Reading an antibody interface on a DUF493 protein

A surface that mixes greasy side chains with lysines poses a chemical problem: a binder must shield the former from water without stranding the charges of the latter. The target here, a DUF493 domain-containing protein from Bacteroidia, offered such a surface across its helices, strands and loops. Every structure and binding outcome below was computed, and none was measured in an assay.

The target sequence was: MEQEKYNKLRYQLMESFSWPSLYMFKFIIPNSDEKVNAIKALFPSETQFSYKTSKDLKFIGITVKKTMESADAVIDIYIKAQSIEGVMML

The starting antibody Fv was: VH: EVQLVESGGGLVQPGGSLRLSCAASGFYIFQQYIHWVRQAPGKGLEWVAYINQFGFSTSYADSVKGRFTISADTSKNTAYLQMNSLRAEDTAVYYCARLGIPLLPELFDDNNYWGQGTLVTVSS VL: DIQMTQSPSSLSASVGDRVTITCRASQSISYELAWYQQKPGKAPKLLIYSVDDLESGVPSRFSGSRSGTDFTLTISSLQPEDFATYYCQQSYNLSLFTFGQGTKVEIK

In silico complex, binder last:
Amino acid sequence: MEQEKYNKLRYQLMESFSWPSLYMFKFIIPNSDEKVNAIKALFPSETQFSYKTSKDLKFIGITVKKTMESADAVIDIYIKAQSIEGVMML
Amino acid sequence: EVQLVESGGGLVQPGGSLRLSCAASGFYIFQQYIHWVRQAPGKGLEWVAYINQFGFSTSYADSVKGRFTISADTSKNTAYLQMNSLRAEDTAVYYCARLGIPLLPELFDDNNYWGQGTLVTVSS
Amino acid sequence: DIQMTQSPSSLSASVGDRVTITCRASQSISYELAWYQQKPGKAPKLLIYSVDDLESGVPSRFSGSRSGTDFTLTISSLQPEDFATYYCQQSYNLSLFTFGQGTKVEIK
């Protein structure tokens, strides 16, 4: 399932974008500094992040806009993010 | 400028089929939740279905499950609602909408956008 | 499934009146409640999301509140452009969005 999902995603990314392209990552994670730092670690240290916390304070939404070189580069970020417990990738 | 434009509505007999289109402009539908919401004449709003292509995520209201199929073509930036086995109670104006993420829509500043609707009439 | 029971189904009011509309959820939905306005022949327009956050461009006379599973939309001083039908909507259940049945606000 994971391999088939990423293969289909790669196809859609290649159909939807001309690479390199500005890409928007959106993550929803449990509200914890550990998980926020885990997401930040997937990107270069100078990366700008936008944050918004759910009203019940249980979740954080993280937005990253970054020029990505290829569909594979985007997928590499998603594969790494998938290992973070409780992450939802959008 | 963000726009959603529905098309494909019309008159159809009970048991018939119809495919609605929702053409999006001003944004890419790939990462968005695109919804269909319908409104029978003189009645309230009824949510029908959503799709998000990124997560391969679809959901349907019980009233249409098994009869309606939501899909999207990201290369055309268009979502579709295939309606089969139509019944008189499916008569409605059908809106497509960008309503944000199910569960936690407040986490992102996604503007709420609606099309102007397309009328489907199911009658003999 | 989560049911949204909206009341009243209609009301009559005069310009300047304070109007309240309520919506009750059949179970806890946290803050996942929105209010929409719809005028005849038009698509719905989002007014309030997350119980009490005003959508951009919505006048401050609109406000929302929550007490447990009871949610309230308030219009502090009704204006001519506010005569419309109002819907609450929950987004807590990932498999099903649910609207209330609507409240028609009519001129007295």

Residues are numbered sequentially along each chain, without an antibody numbering scheme. Each variant was built on, and compared with, the best design so far, called the reference.

Introduced into the starting binder, heavy-chain p.Phe30Ala/p.Phe56Trp with light-chain p.Ser30Thr/p.Ser50Tyr was predicted to be a large setback for binding. Heavy-chain Phe30 in CDR-H1 had rested on the target's helical Leu9, Gln12 and Leu13, and Phe56 in CDR-H2 on Lys5, Lys8 and Gln12. Light-chain Ser50 had made a backbone hydrogen bond to target Lys55, while Ser30 only grazed Asp56. The variant could not be placed confidently. Alanine may have left a hollow against the helix, though no mutation was isolated.

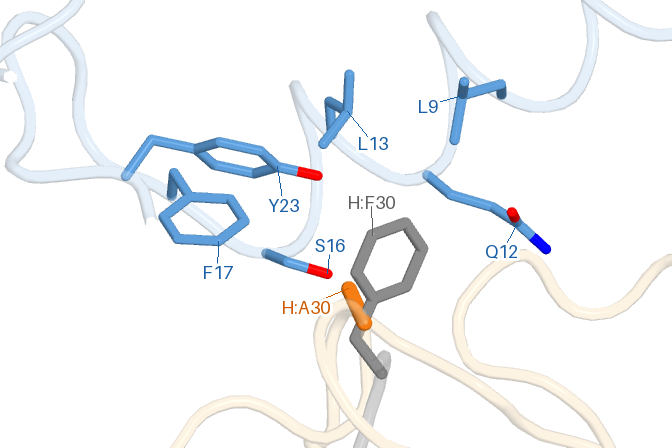
Heavy-chain p.Phe30Ala near target Leu9, Gln12 and Leu13, with the old side chain gray, the new one orange and target residues blue. Here and below, any dashes link polar atoms that lie close in one sampled model; the text goes by what most predictions agree on, which may be fewer bonds.

Binding was next assessed for light-chain p.Ser50Lys, which was predicted to bind less strongly than the reference. This CDR-L2 position kept its backbone hydrogen bond to target Lys55, and heavy-chain Glu106 gained one to that residue's backbone, but light-chain Tyr31 lost contact with target Asp56. A longer, positive side chain probably sat poorly beside a lysine.

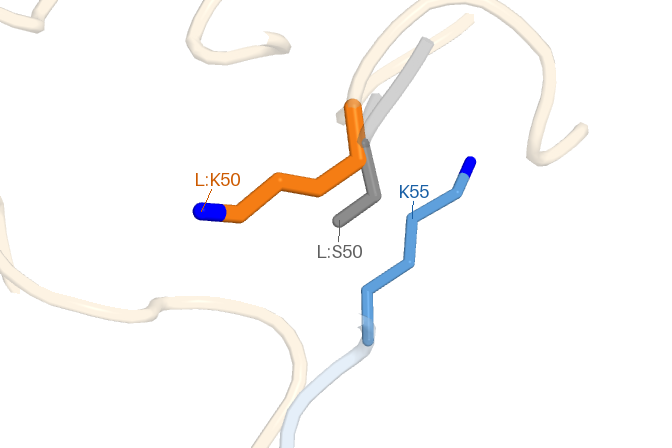
Light-chain p.Ser50Lys beside target Lys55.

The variant combining heavy-chain p.Ile101Asn with light-chain p.Tyr31Asp/p.Ser91Asp/p.Leu96Ser behaved in the model as a compromised binder. In CDR-H3, Ile101 had covered target Ile28 and Leu90, whereas asparagine just brushed Leu90. In CDR-L1, aspartate gave up the tyrosine's packing on target Lys55 and Asp56. Neither CDR-L3 position touched the target steadily, before or after. Lost packing plausibly outweighed a new contact between heavy-chain Leu103 and target Met88.

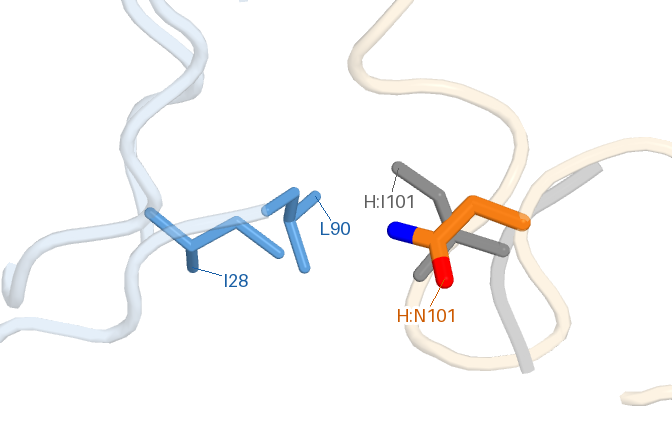
Heavy-chain p.Ile101Asn with target Ile28 and Leu90.

Introduced together, heavy-chain p.Gln31Val/p.Phe56Arg/p.Glu106Trp/p.Asp110Gln made for a predicted setback. Gln31 in CDR-H1 had hydrogen-bonded to target Tyr23 and the backbone of Met24 and Leu90; in a shifted pose, valine lay against Tyr78, Met89 and Leu90. Arg56 exchanged helix packing for a salt bridge to target Glu2. In CDR-H3, Trp106 replaced a backbone hydrogen bond to target Lys52 with packing along Lys52 to Ser54, and Gln110 lost the salt bridge to Lys26. The new contacts apparently did not repay the old ones.

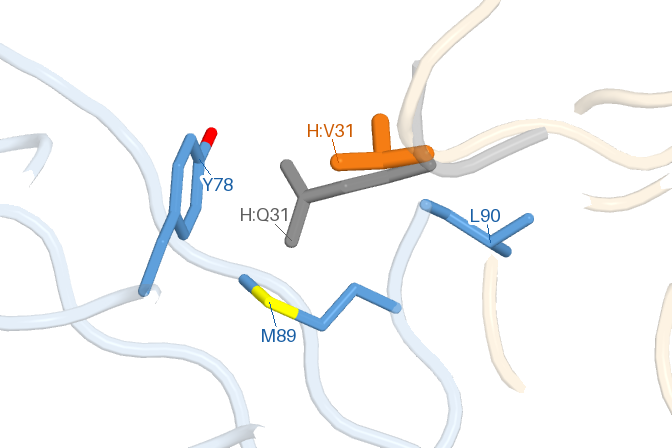
Heavy-chain p.Gln31Val with target Tyr78, Met89 and Leu90, the old binder overlaid on the new pose.

When light-chain p.Asp53Arg was assessed, its modelled binding was weaker than the reference's. The CDR-L2 aspartate had formed a salt bridge with target Lys55, which arginine hardly reached. Heavy-chain Phe30 picked up target Phe17, but the likeliest lesson was that this lysine preferred an acidic partner.

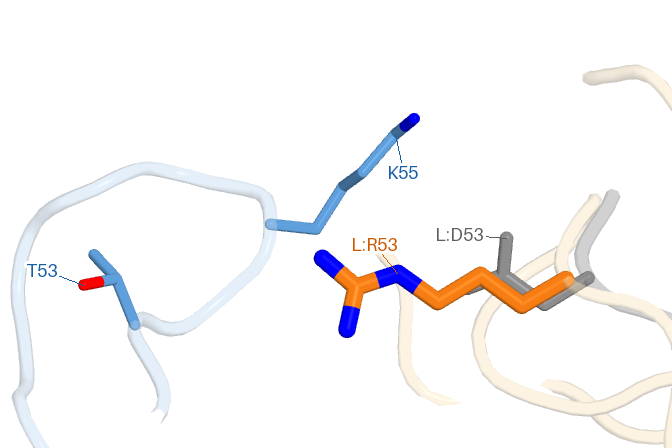
Light-chain p.Asp53Arg near target Thr53 and Lys55.

The variant with heavy-chain p.Tyr33Leu/p.Phe54Trp/p.Phe56Asp and light-chain p.Tyr31Glu behaved as a poorer binder in the prediction. Phe54 in CDR-H2 had nestled among target Leu9, Tyr78, Met89 and Leu90, while heavy-chain Tyr33 had no lasting contact. No reliable pose emerged. Tryptophan may have crowded that hydrophobic patch, and the two acids removed rings that had lain against target lysines.

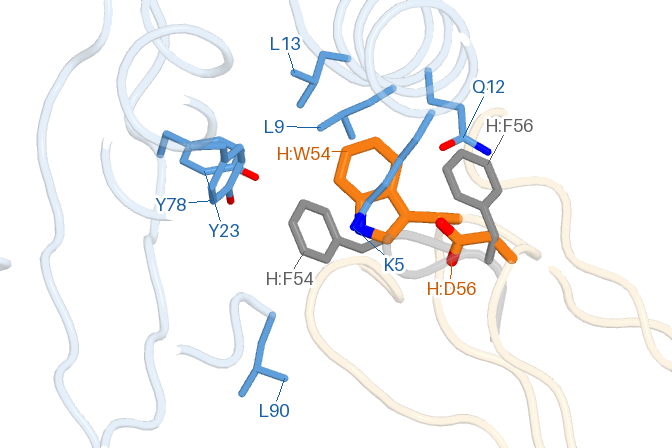
Heavy-chain p.Phe54Trp/p.Phe56Asp overlaid on the reference pose, near target Lys5, Leu9, Gln12, Tyr78 and Leu90.

Introduced into the binder, heavy-chain p.Gln53Tyr/p.Phe54Glu/p.Asp110Tyr with light-chain p.Asp53Trp was a severe computed setback, again with an uncertain pose. Heavy-chain Gln53 had only skimmed target Gln12. The other mutations put a charge where Phe54 had met hydrophobic residues and removed the acids paired with target Lys26 and Lys55. Any of these could have been costly.

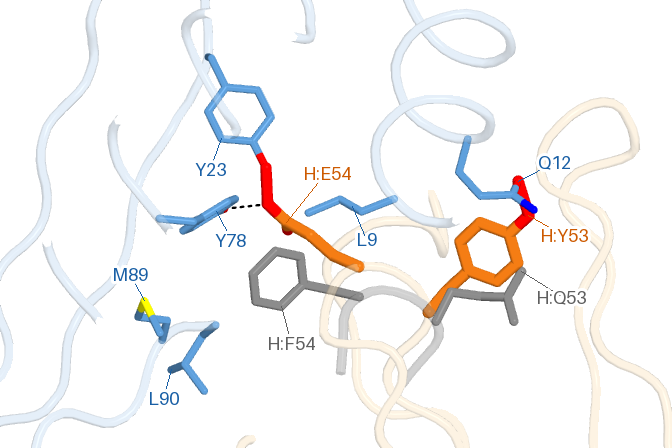
Heavy-chain p.Gln53Tyr/p.Phe54Glu near target Leu9, Gln12, Tyr78, Met89 and Leu90.

Binding was assessed for heavy-chain p.Phe30Leu, and this variant was predicted to bind more strongly, becoming the reference. Leucine kept the packing on target Leu9, Gln12 and Leu13. Heavy-chain Tyr28 now reached target Ser16, and framework Thr74 and Ser75 met Glu15 through a hydrogen bond and packing, respectively. A smaller but still hydrophobic side chain may have let the heavy chain settle better along the helix.

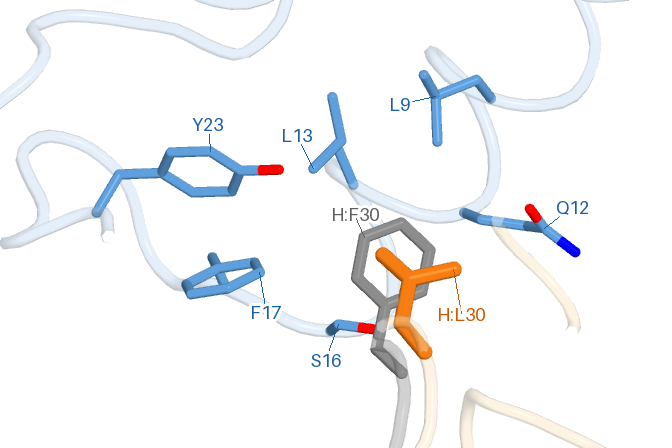
Heavy-chain p.Phe30Leu with target Leu9, Gln12, Leu13 and Ser16.

Variant heavy-chain p.Glu106Ile behaved as a compromised binder in the model. In this reference, Glu106 had lain against target Ser54 and Lys55 and hydrogen-bonded to the latter's backbone. Isoleucine made only glancing contact with Lys52 and Ser54. Heavy-chain Ile101 also left target Leu90, and Leu104 left Phe59, suggesting that CDR-H3 had rearranged in this background.

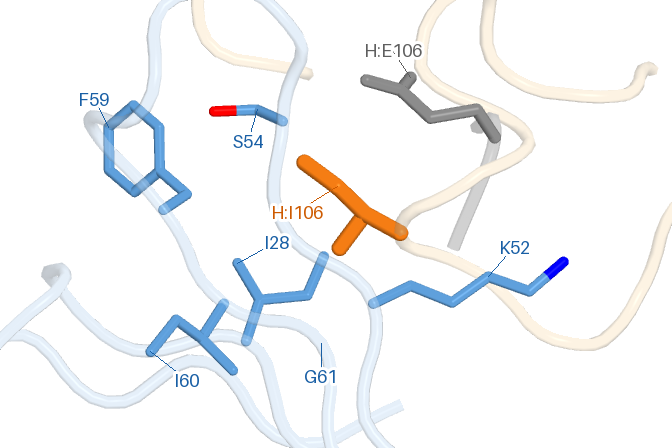
Heavy-chain p.Glu106Ile near target Lys52, Ser54 and Phe59, the old binder overlaid on the new pose.

Introduced next, heavy-chain p.Leu30Asp/p.Leu107Phe with light-chain p.Ser50Ile/p.Asp53Asn was a major predicted setback. Leu107 in CDR-H3 had fitted against target Ile28, Lys52, Thr53, Ser54 and Gly61, and the light-chain pair had held Lys55. The variant's placement was unresolved. Charge against the helix leucines, extra bulk and a neutralized acid were all possible causes.

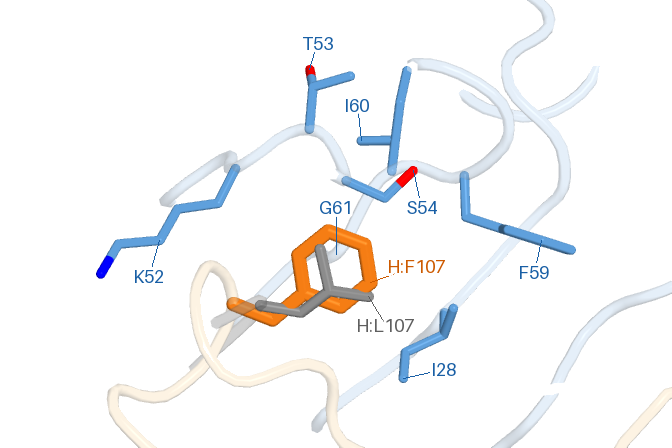
Heavy-chain p.Leu107Phe near target Ile28, Lys52, Thr53, Ser54 and Gly61.

On assessment, heavy-chain p.Pro105Thr was expected to bind less strongly than the reference. Neither residue contacted the target steadily, yet the CDR-H3 neighbours changed partners: Ile101 lost target Leu90, Leu104 moved from Phe59 to Leu90, and Glu106 gained a backbone hydrogen bond to Lys52. Proline restricts the backbone, so it may have been holding the loop in shape.

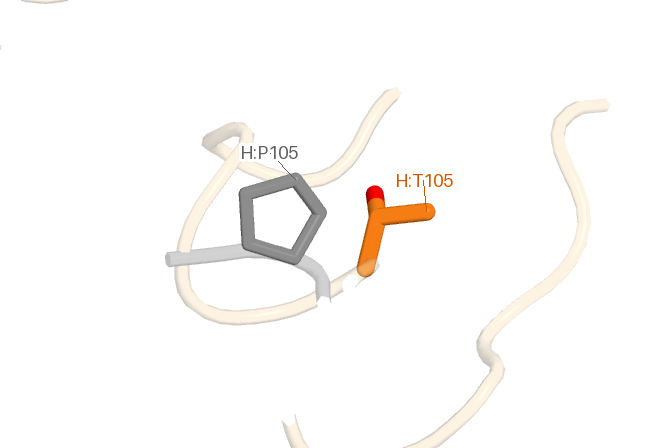
Heavy-chain p.Pro105Thr, with no target residue close enough to be drawn.

The variant with heavy-chain p.Asn52Phe/p.Gly55Tyr/p.Glu106Ile and light-chain p.Val51Ala behaved as an improved binder in the model, and all four mutations were carried forward. Two previously unengaged CDR-H2 positions now reached the target's last strand: Phe52 packed against Leu90, and Tyr55 against Met89, also hydrogen-bonding to its backbone. Ile106 retained only packing on target Lys55, and light-chain position 51 stayed out of contact. The light chain shed some packing on target Lys55 and Asp56. Since p.Glu106Ile alone had been unfavorable, the new aromatics were the likelier source of the gain, though neither was tried separately.

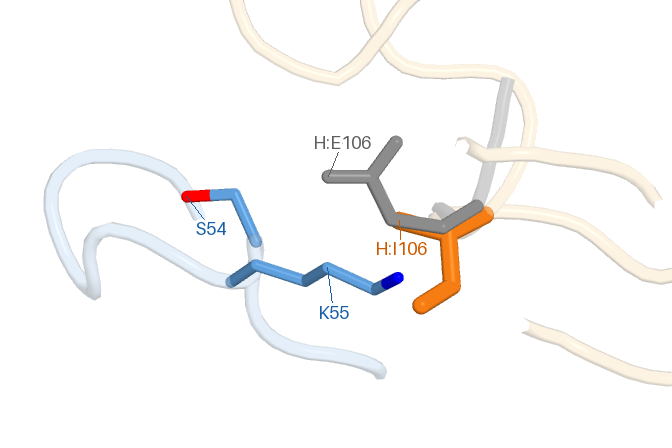
Heavy-chain p.Glu106Ile beside target Ser54 and Lys55.

Introduced into that design, heavy-chain p.Gln32Tyr/p.Pro102Ser with light-chain p.Asn93Asp/p.Phe97Leu was a predicted improvement and gave the next reference. In CDR-H1, Gln32 had scarcely reached target Lys26, whereas the longer tyrosine hydrogen-bonded to it. The other positions, in CDR-H3 and CDR-L3, had no stable target contact either way. The new bond offered an explanation, but indirect effects on the loops could not be excluded.

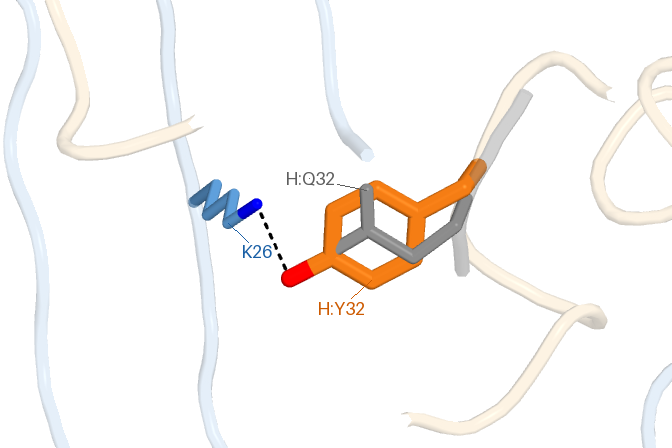
Heavy-chain p.Gln32Tyr with target Lys26.

Binding was then assessed for heavy-chain p.Gln31Phe, and was computed to be weaker than the reference's. The ring packed against target Phe17 and Tyr23 but could not reproduce glutamine's hydrogen bonds to Tyr23 and the backbone of Met24 and Leu90. Heavy-chain Leu30 also lost target Leu13, and Thr74 its bond to Glu15. As with valine earlier, hydrophobic contact seemed a poor substitute for the amide.

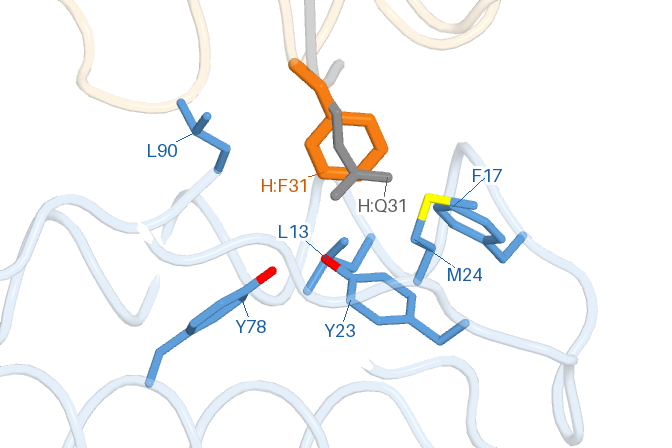
Heavy-chain p.Gln31Phe among target Phe17, Tyr23, Met24 and Leu90.

Variant heavy-chain p.Asp109Trp behaved as a badly compromised binder in the prediction. The CDR-H3 aspartate had formed a salt bridge with target Lys52; tryptophan instead leaned on Lys26. Although heavy-chain Tyr55 gained contact with target Lys5, the lost charge pair, perhaps compounded by bulk, appeared to dominate.

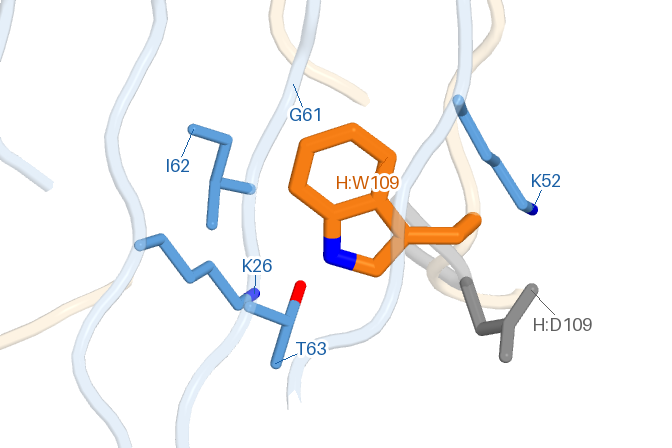
Heavy-chain p.Asp109Trp near target Lys26 and Lys52.

Introduced together, heavy-chain p.Leu30Ser/p.Tyr32Ser/p.Ile106Tyr/p.Asp110Arg amounted to a large modelled setback. The binder adopted a different pose, with Ser30 hydrogen-bonded to target Asp56 instead of covering the helix. Positions 32 and 110 both lost target Lys26, and position 106 lost Lys55. Removing several anchors at once probably undid the original arrangement.

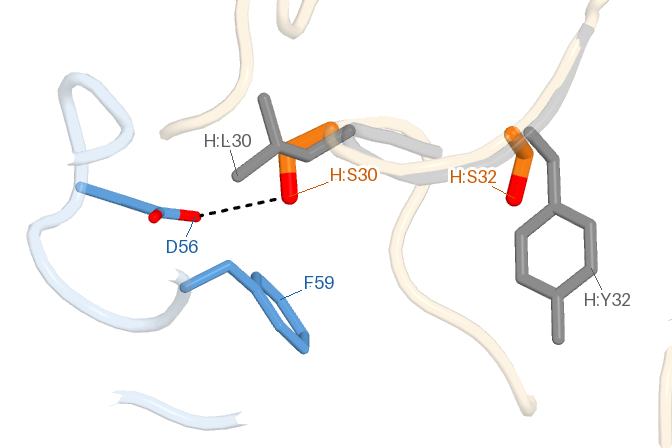
Heavy-chain p.Leu30Ser/p.Tyr32Ser with target Asp56 and Phe59, the old binder overlaid on the new pose.

When heavy-chain p.Tyr33Leu/p.Tyr55Glu/p.Phe108Trp with light-chain p.Asp52Glu was assessed, it was predicted to bind far less strongly than the reference. Glu55 traded contacts with target Met1 and Met89 for a salt bridge to Lys5, and position 33 remained unengaged. In CDR-H3, Trp108 kept target Lys26 and Ile28 but lost Gly61 and Leu90, while neighbouring Leu107 slipped off Ile28 and Thr53. Light-chain Glu52 lost the aspartate's salt bridge to target Lys55 despite carrying the same charge. Geometry therefore seemed to matter even for conservative mutations.

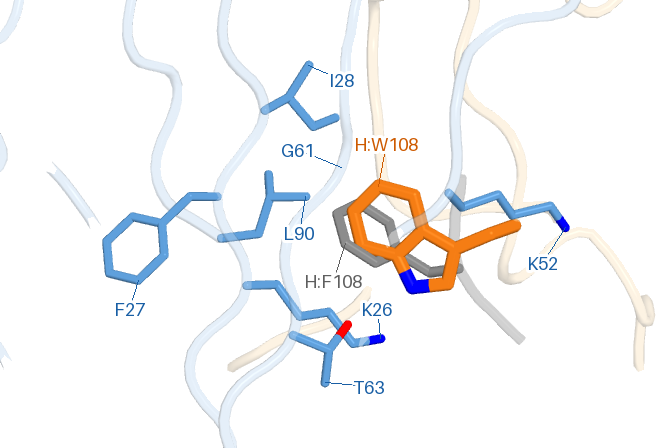
Heavy-chain p.Phe108Trp near target Lys26, Ile28, Gly61 and Leu90.

The variant with heavy-chain p.Phe108Asn and light-chain p.Tyr31Phe/p.Asp52Ala/p.Asp53Ile behaved in the model as a much poorer binder, without a trustworthy pose. It removed the ring that had covered the target's strands, both light-chain acids paired with target Lys55, and the hydroxyl of the tyrosine beside that lysine. Their separate costs remained unknown.

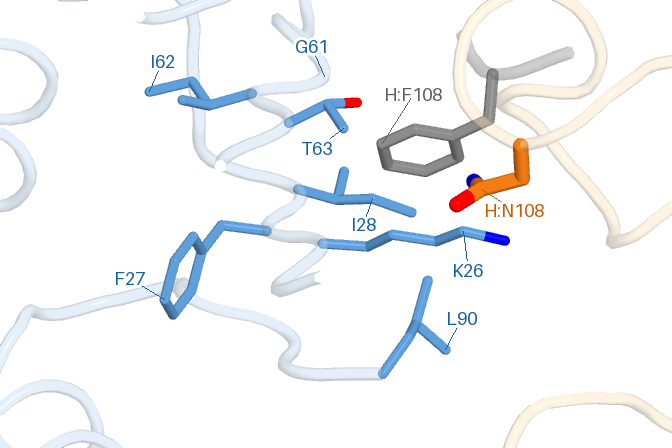
Heavy-chain p.Phe108Asn overlaid on the reference pose, near target Lys26, Ile28, Gly61 and Leu90.

The best design overall carried heavy-chain p.Phe30Leu/p.Gln32Tyr/p.Asn52Phe/p.Gly55Tyr/p.Pro102Ser/p.Glu106Ile and light-chain p.Val51Ala/p.Asn93Asp/p.Phe97Leu. It was predicted to bind far better than the start, with a confidently modelled interface.

Its sequence was: VH: EVQLVESGGGLVQPGGSLRLSCAASGFYILQYYIHWVRQAPGKGLEWVAYIFQFYFSTSYADSVKGRFTISADTSKNTAYLQMNSLRAEDTAVYYCARLGISLLPILFDDNNYWGQGTLVTVSS VL: DIQMTQSPSSLSASVGDRVTITCRASQSISYELAWYQQKPGKAPKLLIYSADDLESGVPSRFSGSRSGTDFTLTISSLQPEDFATYYCQQSYDLSLLTFGQGTKVEIK

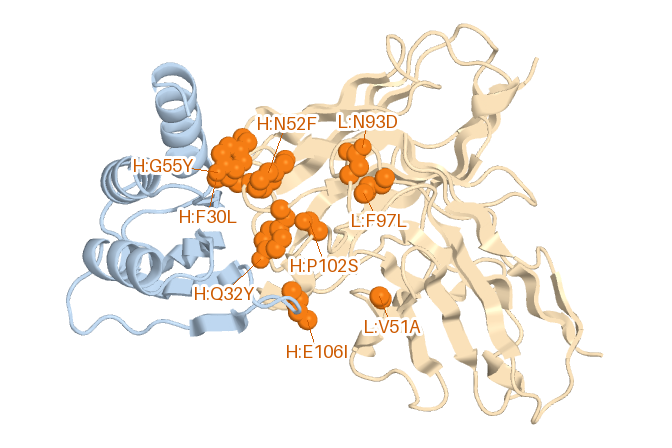
The final complex, with the target pale blue, the binder pale orange and side chains differing from the start as orange spheres.

The predictions favored well-fitted hydrophobic residues on the heavy chain: leucine at 30 against target Leu9 and Leu13, aromatics at 52, 54 and 55 around target Met89 and Leu90, and Leu107 and Phe108 over target Ile28 and Gly61. Apart from Leu30, that support came from contacts and grouped mutations. They also favored specific polar partners: heavy-chain Gln31 for target Tyr23 and nearby backbone, heavy-chain Tyr32 and Asp110 for target Lys26, heavy-chain Asp109 for target Lys52, and light-chain Asp52 and Asp53 for target Lys55. Single mutations argued against positive charge near target Lys55, against replacing heavy-chain Gln31 or Asp109 with a large ring, and against giving up heavy-chain Pro105, even though it made no steady contact itself.